# Antibody variants at a mixed charged and apolar site on a sulfurtransferase

A surface that mixes acidic and basic side chains with exposed apolar ones poses a double problem: a binder must cover the apolar groups without burying charges that lack partners. This largely helical site on a Chromatiaceae sulfurtransferase presented that problem to an antibody Fv.

Target: MFTTTTELAGRTLEFNKAGYLVSFDDWDREIAQALASQEGLALTERHWKVIEFLRAYYRIHEIPPSPRVIIQAIGQELSVYGPYTRKHLEALFLNGGCKQACRIAGLPRAYCQFC

Starting Fv: VH: EVQLVQSGAEVKKPGSSVKVSCKASGGSISNEGISWVRQAPGQGLEWMGAIIPRFGYINYAQKFQGRVTITADESTSTAYMELSSLRSEDTAVYYCARRPYEHPERRYWGQGTLVTVSS VL: NFMLTQPHSVSESPGKTVTISCTRSSGSTEPFYVQWYQQRPGSAPTTVIYEDVDRPSGVPDRFSGSIDSSSNSASLTISGLKTEDEADYYCQSVDQKSYSKVFGGGTKLTVL

Folding the sequences together gives this model.
């Protein structure tokens, strides 16, 4: 598969054609910050909770979670004014929704299609 | 170095319960989570469920829903799998497994716990 | 959940190449992702391929994985077979509806 090598946060990293990190384990929070900054996104506490859940879930299941799974697991922590919804989750990642979340979380596969 | 050390073999009667422990050395189970898999004698691997303690995330395979309980004690870095209403078909080696944060390309499995269900 | 079908057994001579197939039941349209495990008698399984194609450190490069999405199948290929490769091999994927891990039935590799 064709890939592109990029320097981010002082590290040399490999990305696929869709912009996803090739190696799940090359990721850290500095890389996430750099990726978010390239897309004009400032990462808040809510963003980090989603990103960290995506990575923990992927570590166990080796696929990303659906929006329903995210909301079920951490929706209460994310909500301020009532139940957290799929639309709230989409609004958190305005430049592609959960695909953006997966890229920033360094998941090697674009499987946030369920969004 | 990360190791998963499981509790010892058990012999159980039908209808009883078993609780297998899985202690992680090195690193935390909070973010990394623990999966449980069993293998009946001469049979293949069968996934039972998983827990990620930090997020309160627990997932059980449908076959075991209602009979399995997976818990964790983060203070001791120990996960537990309890299987109730045991039958002879539950005779198996029970494994815990994790993908550690510090050596992320590696997969670690516990040594296995033989549970024998017989009258 | 879908099922993963593996051949019951395969055999080949030392130095040769073997391929073990893993076919997901027909009708599945979900993305297909695979891990491969090696299990010697009396031992816990160990990972030889994760994320379809990657090898953990310590696994020789003669082990390789591949995915064929059009046929809903994955393959583990072992080249330069050695007698120590004799073991049971399991593929594993995830059902995206239930988030359950699904294992294949296992393949016994005999090195003659």
């Amino acid at each position: 598969m064709f890939t592109t090598t990029t320097e981010l946060a002082g590290r040399t990293l490999e990305f696929n054609k869709a912009g996803y990190l090739v190696s799940f384990d090359d990721w850290d929070r500095e890389i996430a910050q750099a990726l978010a900054s390239q897309e004009g996104l400032a990462l808040t506490e809510r963003h980090w909770k989603v990103i960290e859940f995506l990575r923990a879930y992927y570590r166990i299941h080796e696929i990303p979670p659906s929006p329903r799974v995210i909301i079920q697991a951490i929706g209460q922590e994310l909500s301020v004014y009532g139940p957290y919804t799929r639309k709230h989750l989409e609004a958190l990642f305005l430049n592609g929704g959960c695909k953006q979340a997966c890229r920033i979380a360094g998941l090697p596969r674009a499987y946030c299609q369920f969004c | 170095e990360v190791q998963l050390v499981q509790s010892g073999a058990e012999v159980k009667k039908p209808g009883s319960s078993v609780k297998v422990s899985c202690k992680a050395s090195g690193g935390s189970i909070s973010n990394e989570g623990i999966s449980w898999v069993r293998q009946a004698p001469g049979q293949g691997l069968e996934w039972m469920g998983a827990i990620i303690p930090r997020f309160g995330y627990i997932n059980y395979a449908q076959k075991f829903q209602g009979r399995v309980t997976i818990t964790a004690d983060e203070s001791t870095s120990t996960a537990y799998m309890e299987l109730s209403s045991l039958r002879s078909e539950d005779t198996a080696v029970y494994y815990c497994a994790r993908r550690p944060y510090e050596h992320p390309e590696r997969r670690y499995w516990g040594q296995g716990t033989l549970v024998t269900v017989s009258s | 959940n879908f099922m993963l079908t593996q051949p019951h057994s395969v055999s080949e001579s030392p130095g040769k190449t073997v391929t073990i197939s893993c076919t997901r039941s027909s009708g599945s349209t979900e993305p297909f992702y695979v891990q491969w495990y090696q299990q010697r008698p009396g031992s816990a399984p160990t990972t030889v391929i994760y994320e379809d194609v990657d090898r953990p450190s310590g696994v020789p490069d003669r082990f390789s994985g591949s995915i064929d999405s059009s046929s809903n199948s994955a393959s583990l290929t072992i080249s330069g077979l050695k007698t120590e490769d004799e073991a049971d091999y399991y593929c594993q994927s995830v059902d995206q509806k239930s988030y359950s891990k699904v294992f294949g039935g296992g393949t016994k590799l005999t090195v003659l």

All structures and binding outcomes here were predicted by a computer model, and none was measured. Numbering is sequential along each chain. Each design was built on and compared with the baseline, the best design up to that point.

## The CDR-H3 and CDR-H2 contacts

Design 1 carried heavy-chain N31I/R99E. N31 had grazed target A56, while R99 had lain against target F24 and R59 and formed a salt bridge with target D25. Predicted binding was much weaker. The Fv shifted, and E99 kept only marginal contact with target R59. An acid near target D25 was a plausible cause, although the mutations were not separated.

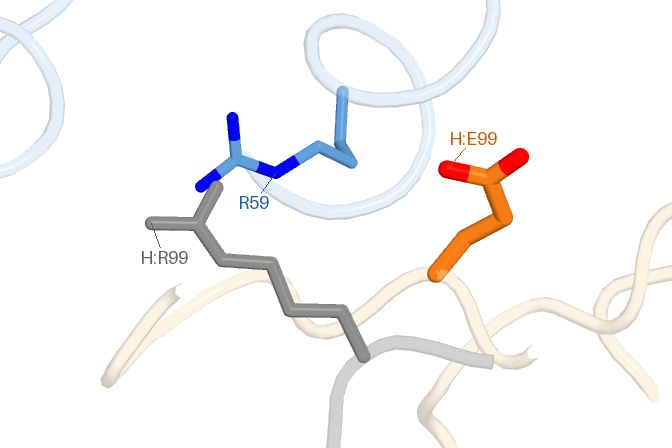
Heavy-chain R99E near target R59, with the old binder laid onto the new pose (old side chain gray, new orange, target blue). Only one of the repeated predictions is pictured each time, with dashes for its possible hydrogen bonds; some don't hold up in repeat predictions, and the text doesn't count them.

Design 2 combined heavy-chain R99K, at that same position, with light-chain Y33R, where the tyrosine had contacted target Y111. The pair was predicted to be harmless but was not retained. K99 still met target R59, R33 still met target Y111, and light-chain K101 gained a salt bridge with target E62. The bridge to target D25 thus appeared dispensable here.

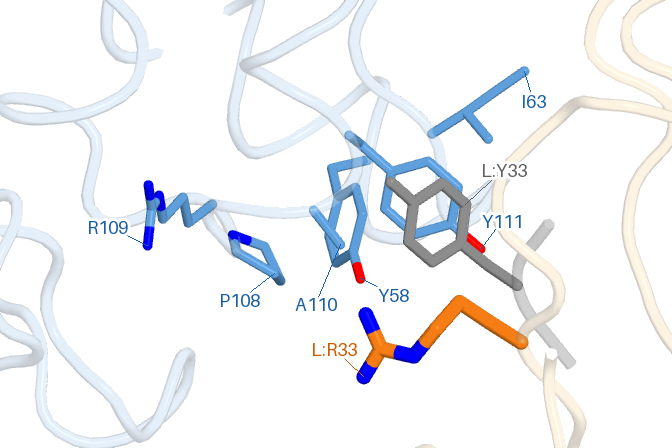
Light-chain Y33R beside target I63, A110 and Y111.

Design 3 paired heavy-chain F55L with light-chain Y33P. F55 had rested on target E52, F53, A56 and I74, and Y33 on target Y111. It scored far below the baseline, and no reliable complex emerged. Leucine may have covered the patch poorly, or proline may have distorted CDR-L1.

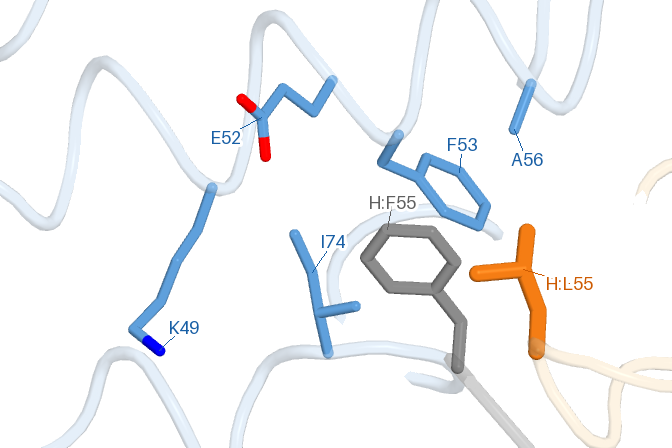
Heavy-chain F55L among target E52, F53, A56 and I74.

## The CDR3 loops and their neighbors

Design 4 introduced heavy-chain Y101E and light-chain Y99E. Y101 had only brushed target R59; Y99 had contacted target Y57, I63 and V69 and hydrogen-bonded to target H61 and S66. Computed binding went up, and this became the baseline. Heavy-chain E101 formed a salt bridge with target R59, as did light-chain E99 with target R68. Pairing these arginines probably helped, though neither mutation was tested alone.

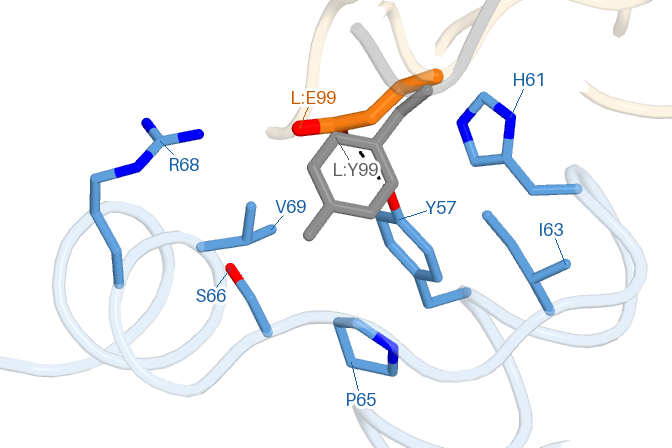
Light-chain Y99E near target Y57, H61 and R68.

Design 5 added heavy-chain Y57T/R99E. The tyrosine had touched target Y57 and hydrogen-bonded to target H61, and the arginine had bridged to target D25. This was a much poorer predicted binder, with no dependable placement. Loss of the ring and reversal of the charge could both have contributed.

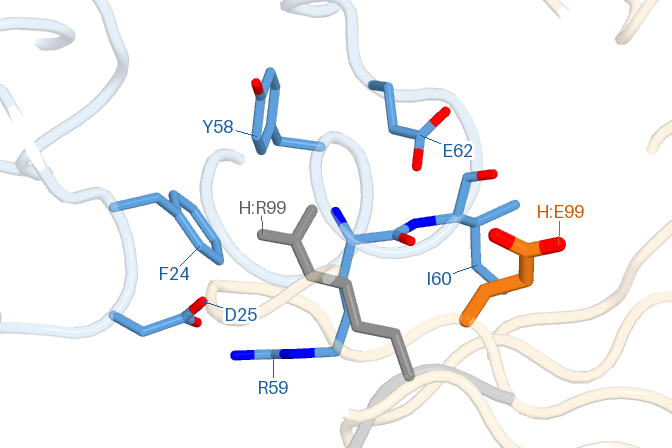
Heavy-chain R99E, laid onto the earlier design's pose, near target D25, R59 and E62.

In design 6, heavy-chain R99D replaced the same arginine, and light-chain Y33V replaced a ring that now only skimmed target Y111. Computed binding fell steeply, leaving the contacts uncertain. Aspartate, like glutamate, may have been repelled by target D25 and E62.

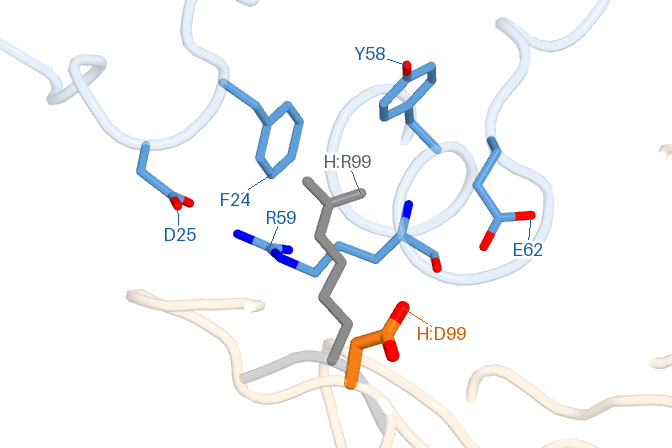
Heavy-chain R99D near target F24, D25, R59 and E62.

Design 7 carried heavy-chain F55Y, on the patch around target F53, and light-chain E30L, at a position without persistent contacts. It scored level with the baseline, which was kept. Y55 retained target F53, A56 and I74, though not K49 or E52, suggesting that either aromatic ring could cover the apolar portion.

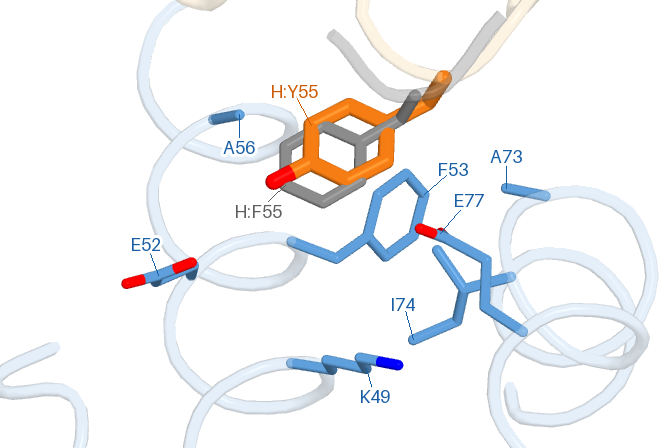
Heavy-chain F55Y against target F53, A56 and I74.

Design 8 made heavy-chain P104N/R107K. P104 had leaned on target D25, and R107 had scarcely reached target E62. Predicted binding was essentially unchanged, and neither mutation was kept. N104 met target F24 and made a backbone hydrogen bond to target D25, while K107 bridged to target E62. Heavy-chain R99 lost its contacts with target F24 and D25, perhaps offsetting these gains.

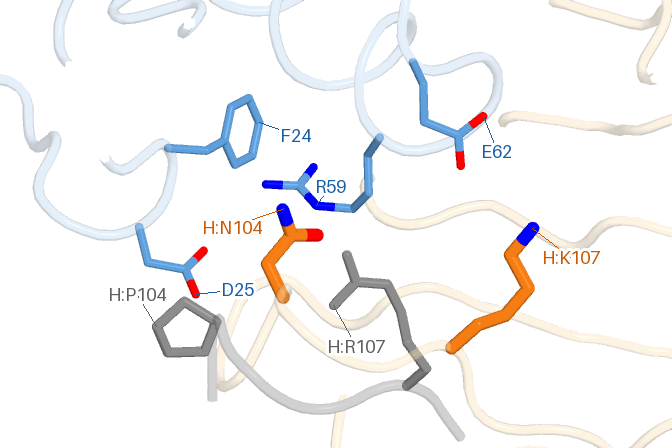
Heavy-chain P104N/R107K with target F24, D25, R59 and E62.

## Around target I60 and H61

Design 9 carried heavy-chain N31P/I52T. N31 had made a backbone hydrogen bond to target R59, and I52 had covered target A56 and I60. The pair was predicted to be very harmful. P31 made no lasting contact, and T52 lost target I60 while replacing heavy-chain Y57 as a hydrogen-bond partner of target H61. That polar contact apparently could not repay the lost packing and backbone bond.

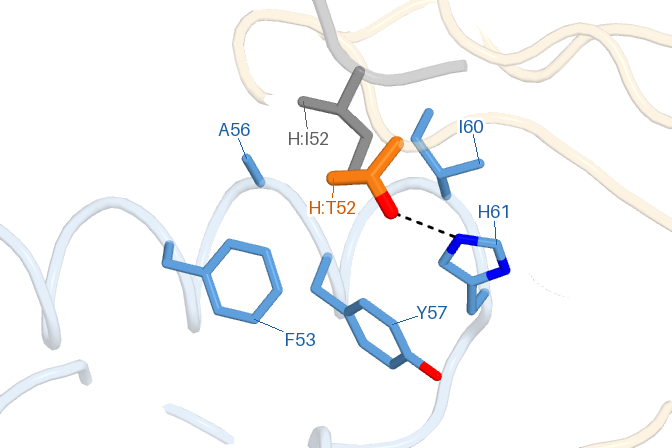
Heavy-chain I52T beside target A56, I60 and H61.

Design 10 introduced heavy-chain G33R/F55I. G33 had lain just within reach of target I60, and F55 had spanned the patch around target F53. Predicted binding was far weaker, and the Fv could not be placed reliably. Arginine may have crowded the interface, and isoleucine may have substituted poorly for a flat ring.

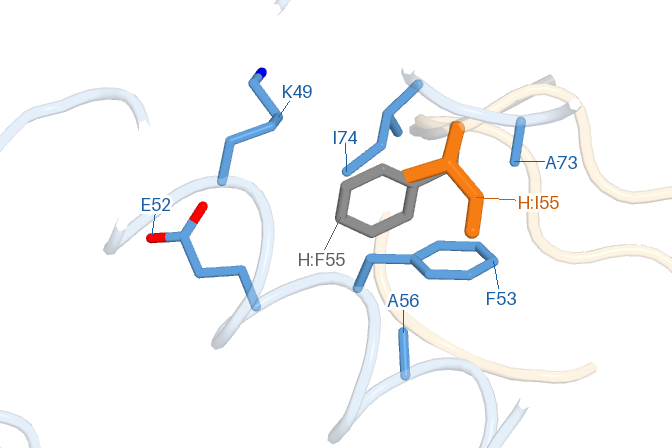
Heavy-chain F55I, laid onto the earlier design's pose, near target F53, A56 and I74.

Design 11, heavy-chain Y57T/P104Y, altered the residues contacting target Y57 and H61 and target D25, respectively. It scored below the baseline. Y104 reached target F24 as well as D25, but T57 lost target H61, and light-chain E99 lost target Y57. The losses around the threonine seemed the likelier cause.

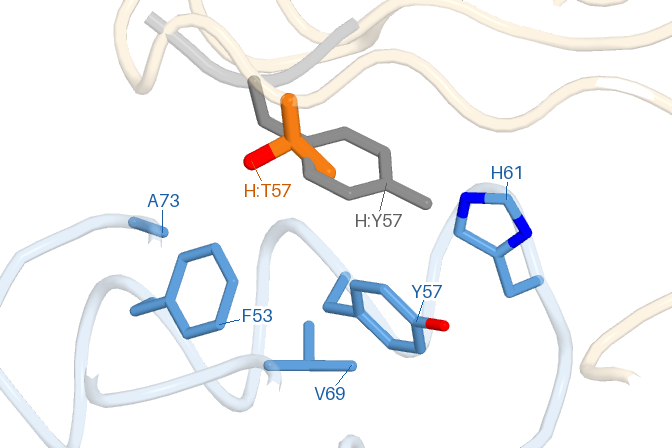
Heavy-chain Y57T facing target F53, Y57 and H61.

Design 12 combined heavy-chain G33L with light-chain Q92M, at positions that had lightly touched target I60 and E62, respectively. Computed binding dropped sharply, with no trustworthy structure. As in design 10, a bulky replacement for the glycine may not have fitted.

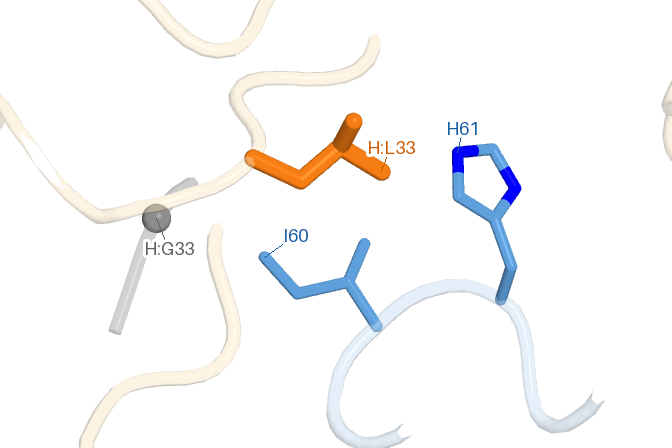
Heavy-chain G33L next to target I60 and H61.

In design 13, heavy-chain Y57I/R99E replaced the hydrogen-bond partner of target H61 and the salt-bridge partner of target D25. It scored far below the baseline and gave no well-defined complex. The resemblance to design 5 suggested that isoleucine could no more compensate for the charge reversal than threonine could.

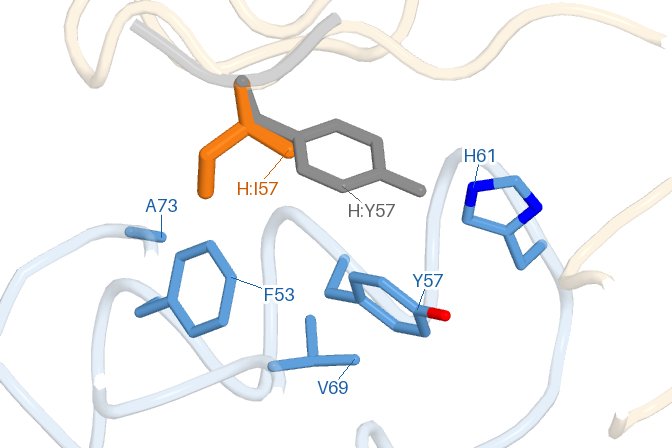
Heavy-chain Y57I, laid onto the earlier design's pose, near target F53, Y57 and H61.

Design 14 paired heavy-chain E32F with light-chain K101I. E32 had lain against target R59, and K101 had hydrogen-bonded to the backbone of target I60. It was a far poorer predicted binder, and its binding geometry was unresolved. Apolar replacements presumably sacrificed a favorable charge, a hydrogen-bond donor, or both.

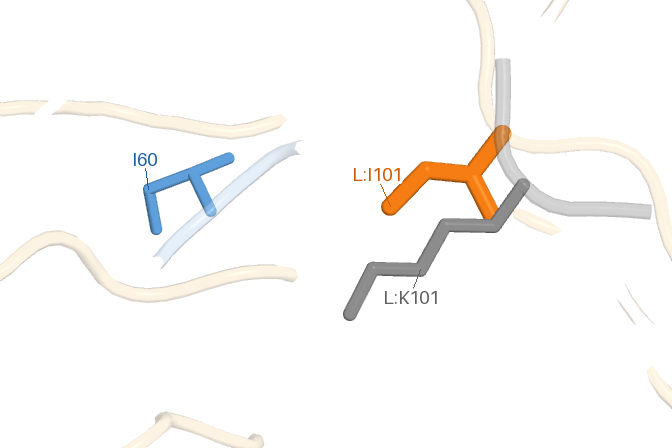
Light-chain K101I beside target I60.

## The surfaces flanking target E62

Design 15 carried heavy-chain P104F and light-chain Q92H. P104 had contacted target D25, and Q92 had grazed target E62. Predicted binding was stronger, and both mutations entered the baseline. F104 settled against target F24 and Y58 with a backbone hydrogen bond to target D25, while heavy-chain R99 lost its bridge to that aspartate. Because H92 made no steady contact, aromatic packing was the likelier, though unproven, explanation.

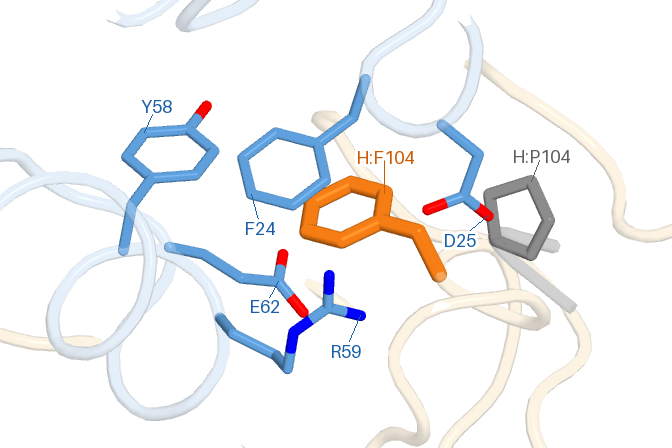
Heavy-chain P104F near target F24, D25 and Y58, with the old binder laid onto the new pose.

Design 16 added light-chain D54K/V94F. D54 had made a glancing contact with target M1, and V94 had rested on target I63. It scored above the baseline and replaced it. F94 spanned target Y57, H61 and I63, while K54 and light-chain Y33 hydrogen-bonded to the target backbone at V22 and A110, respectively. Fuller packing and the new polar contacts may each have helped.

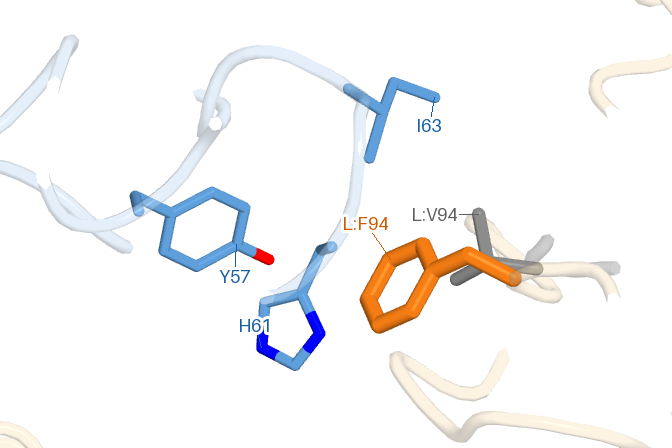
Light-chain V94F among target Y57, H61 and I63.

Design 17 made heavy-chain R99G/F104M. R99 had by then engaged the backbone of target R59 and bridged to target E62, and F104 had covered target F24, Y58, R59 and E62. Computed binding went down. M104 kept the same partners, but G99 had none, and neighboring CDR-H3 residues lost contacts with target R59 and D25. This pointed to removal of the arginine, possibly compounded by a more flexible loop.

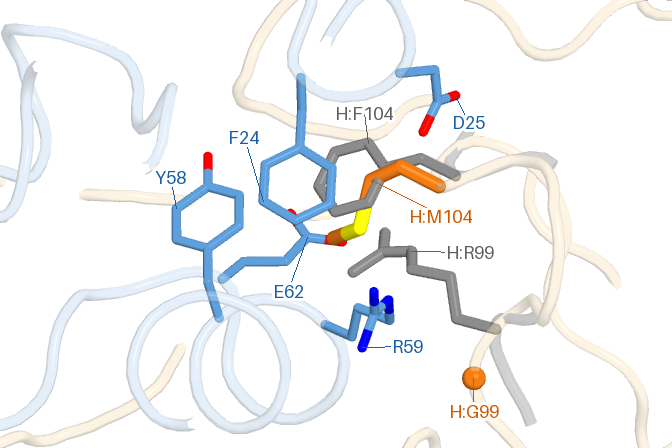
Heavy-chain R99G/F104M with target F24, D25, Y58, R59 and E62.

## The whole interface

Design 16 was the best predicted binder and scored far above the start. It carried heavy-chain Y101E/P104F and light-chain D54K/Q92H/V94F/Y99E.

Its sequence: VH: EVQLVQSGAEVKKPGSSVKVSCKASGGSISNEGISWVRQAPGQGLEWMGAIIPRFGYINYAQKFQGRVTITADESTSTAYMELSSLRSEDTAVYYCARRPEEHFERRYWGQGTLVTVSS VL: NFMLTQPHSVSESPGKTVTISCTRSSGSTEPFYVQWYQQRPGSAPTTVIYEDVKRPSGVPDRFSGSIDSSSNSASLTISGLKTEDEADYYCHSFDQKSESKVFGGGTKLTVL

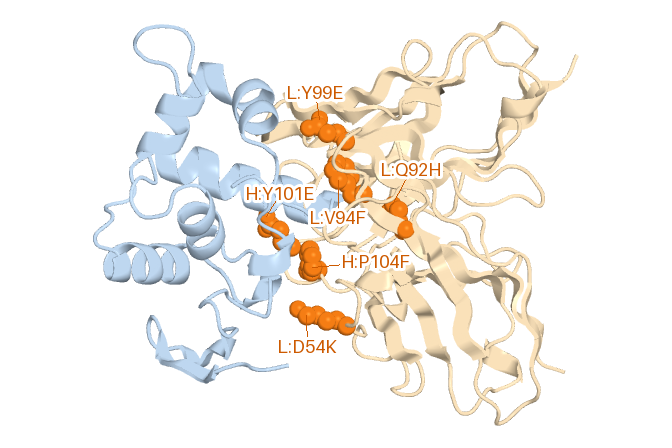
The final complex, with the target pale blue, the binder pale orange and side chains that differ from the start as orange spheres.

Because mutations came in pairs, preferences at single positions remained inferences. The predictions favored aromatic rings at heavy-chain 55 (over target F53, A56 and I74), heavy-chain 57 (tyrosine, bonded to target H61), heavy-chain 104 (phenylalanine, against target F24 and Y58) and light-chain 94 (over target Y57, H61 and I63). Beside target I60, they favored apolar heavy-chain I52, small heavy-chain G33 and the hydrogen-bond donor light-chain K101. Preferred charges were a base at heavy-chain 99, near target D25 and E62, and acids at heavy-chain 32 and 101 and light-chain 99, toward target R59 and R68, although the salt bridges of design 4 were not evident in the final complex.

The predictions disfavored designs with an acid or glycine at heavy-chain 99, bulk at heavy-chain 33, or a non-aromatic residue at heavy-chain 55 or 57. Proline at heavy-chain 31 and proline or valine at light-chain 33 also appeared only in much poorer predicted binders.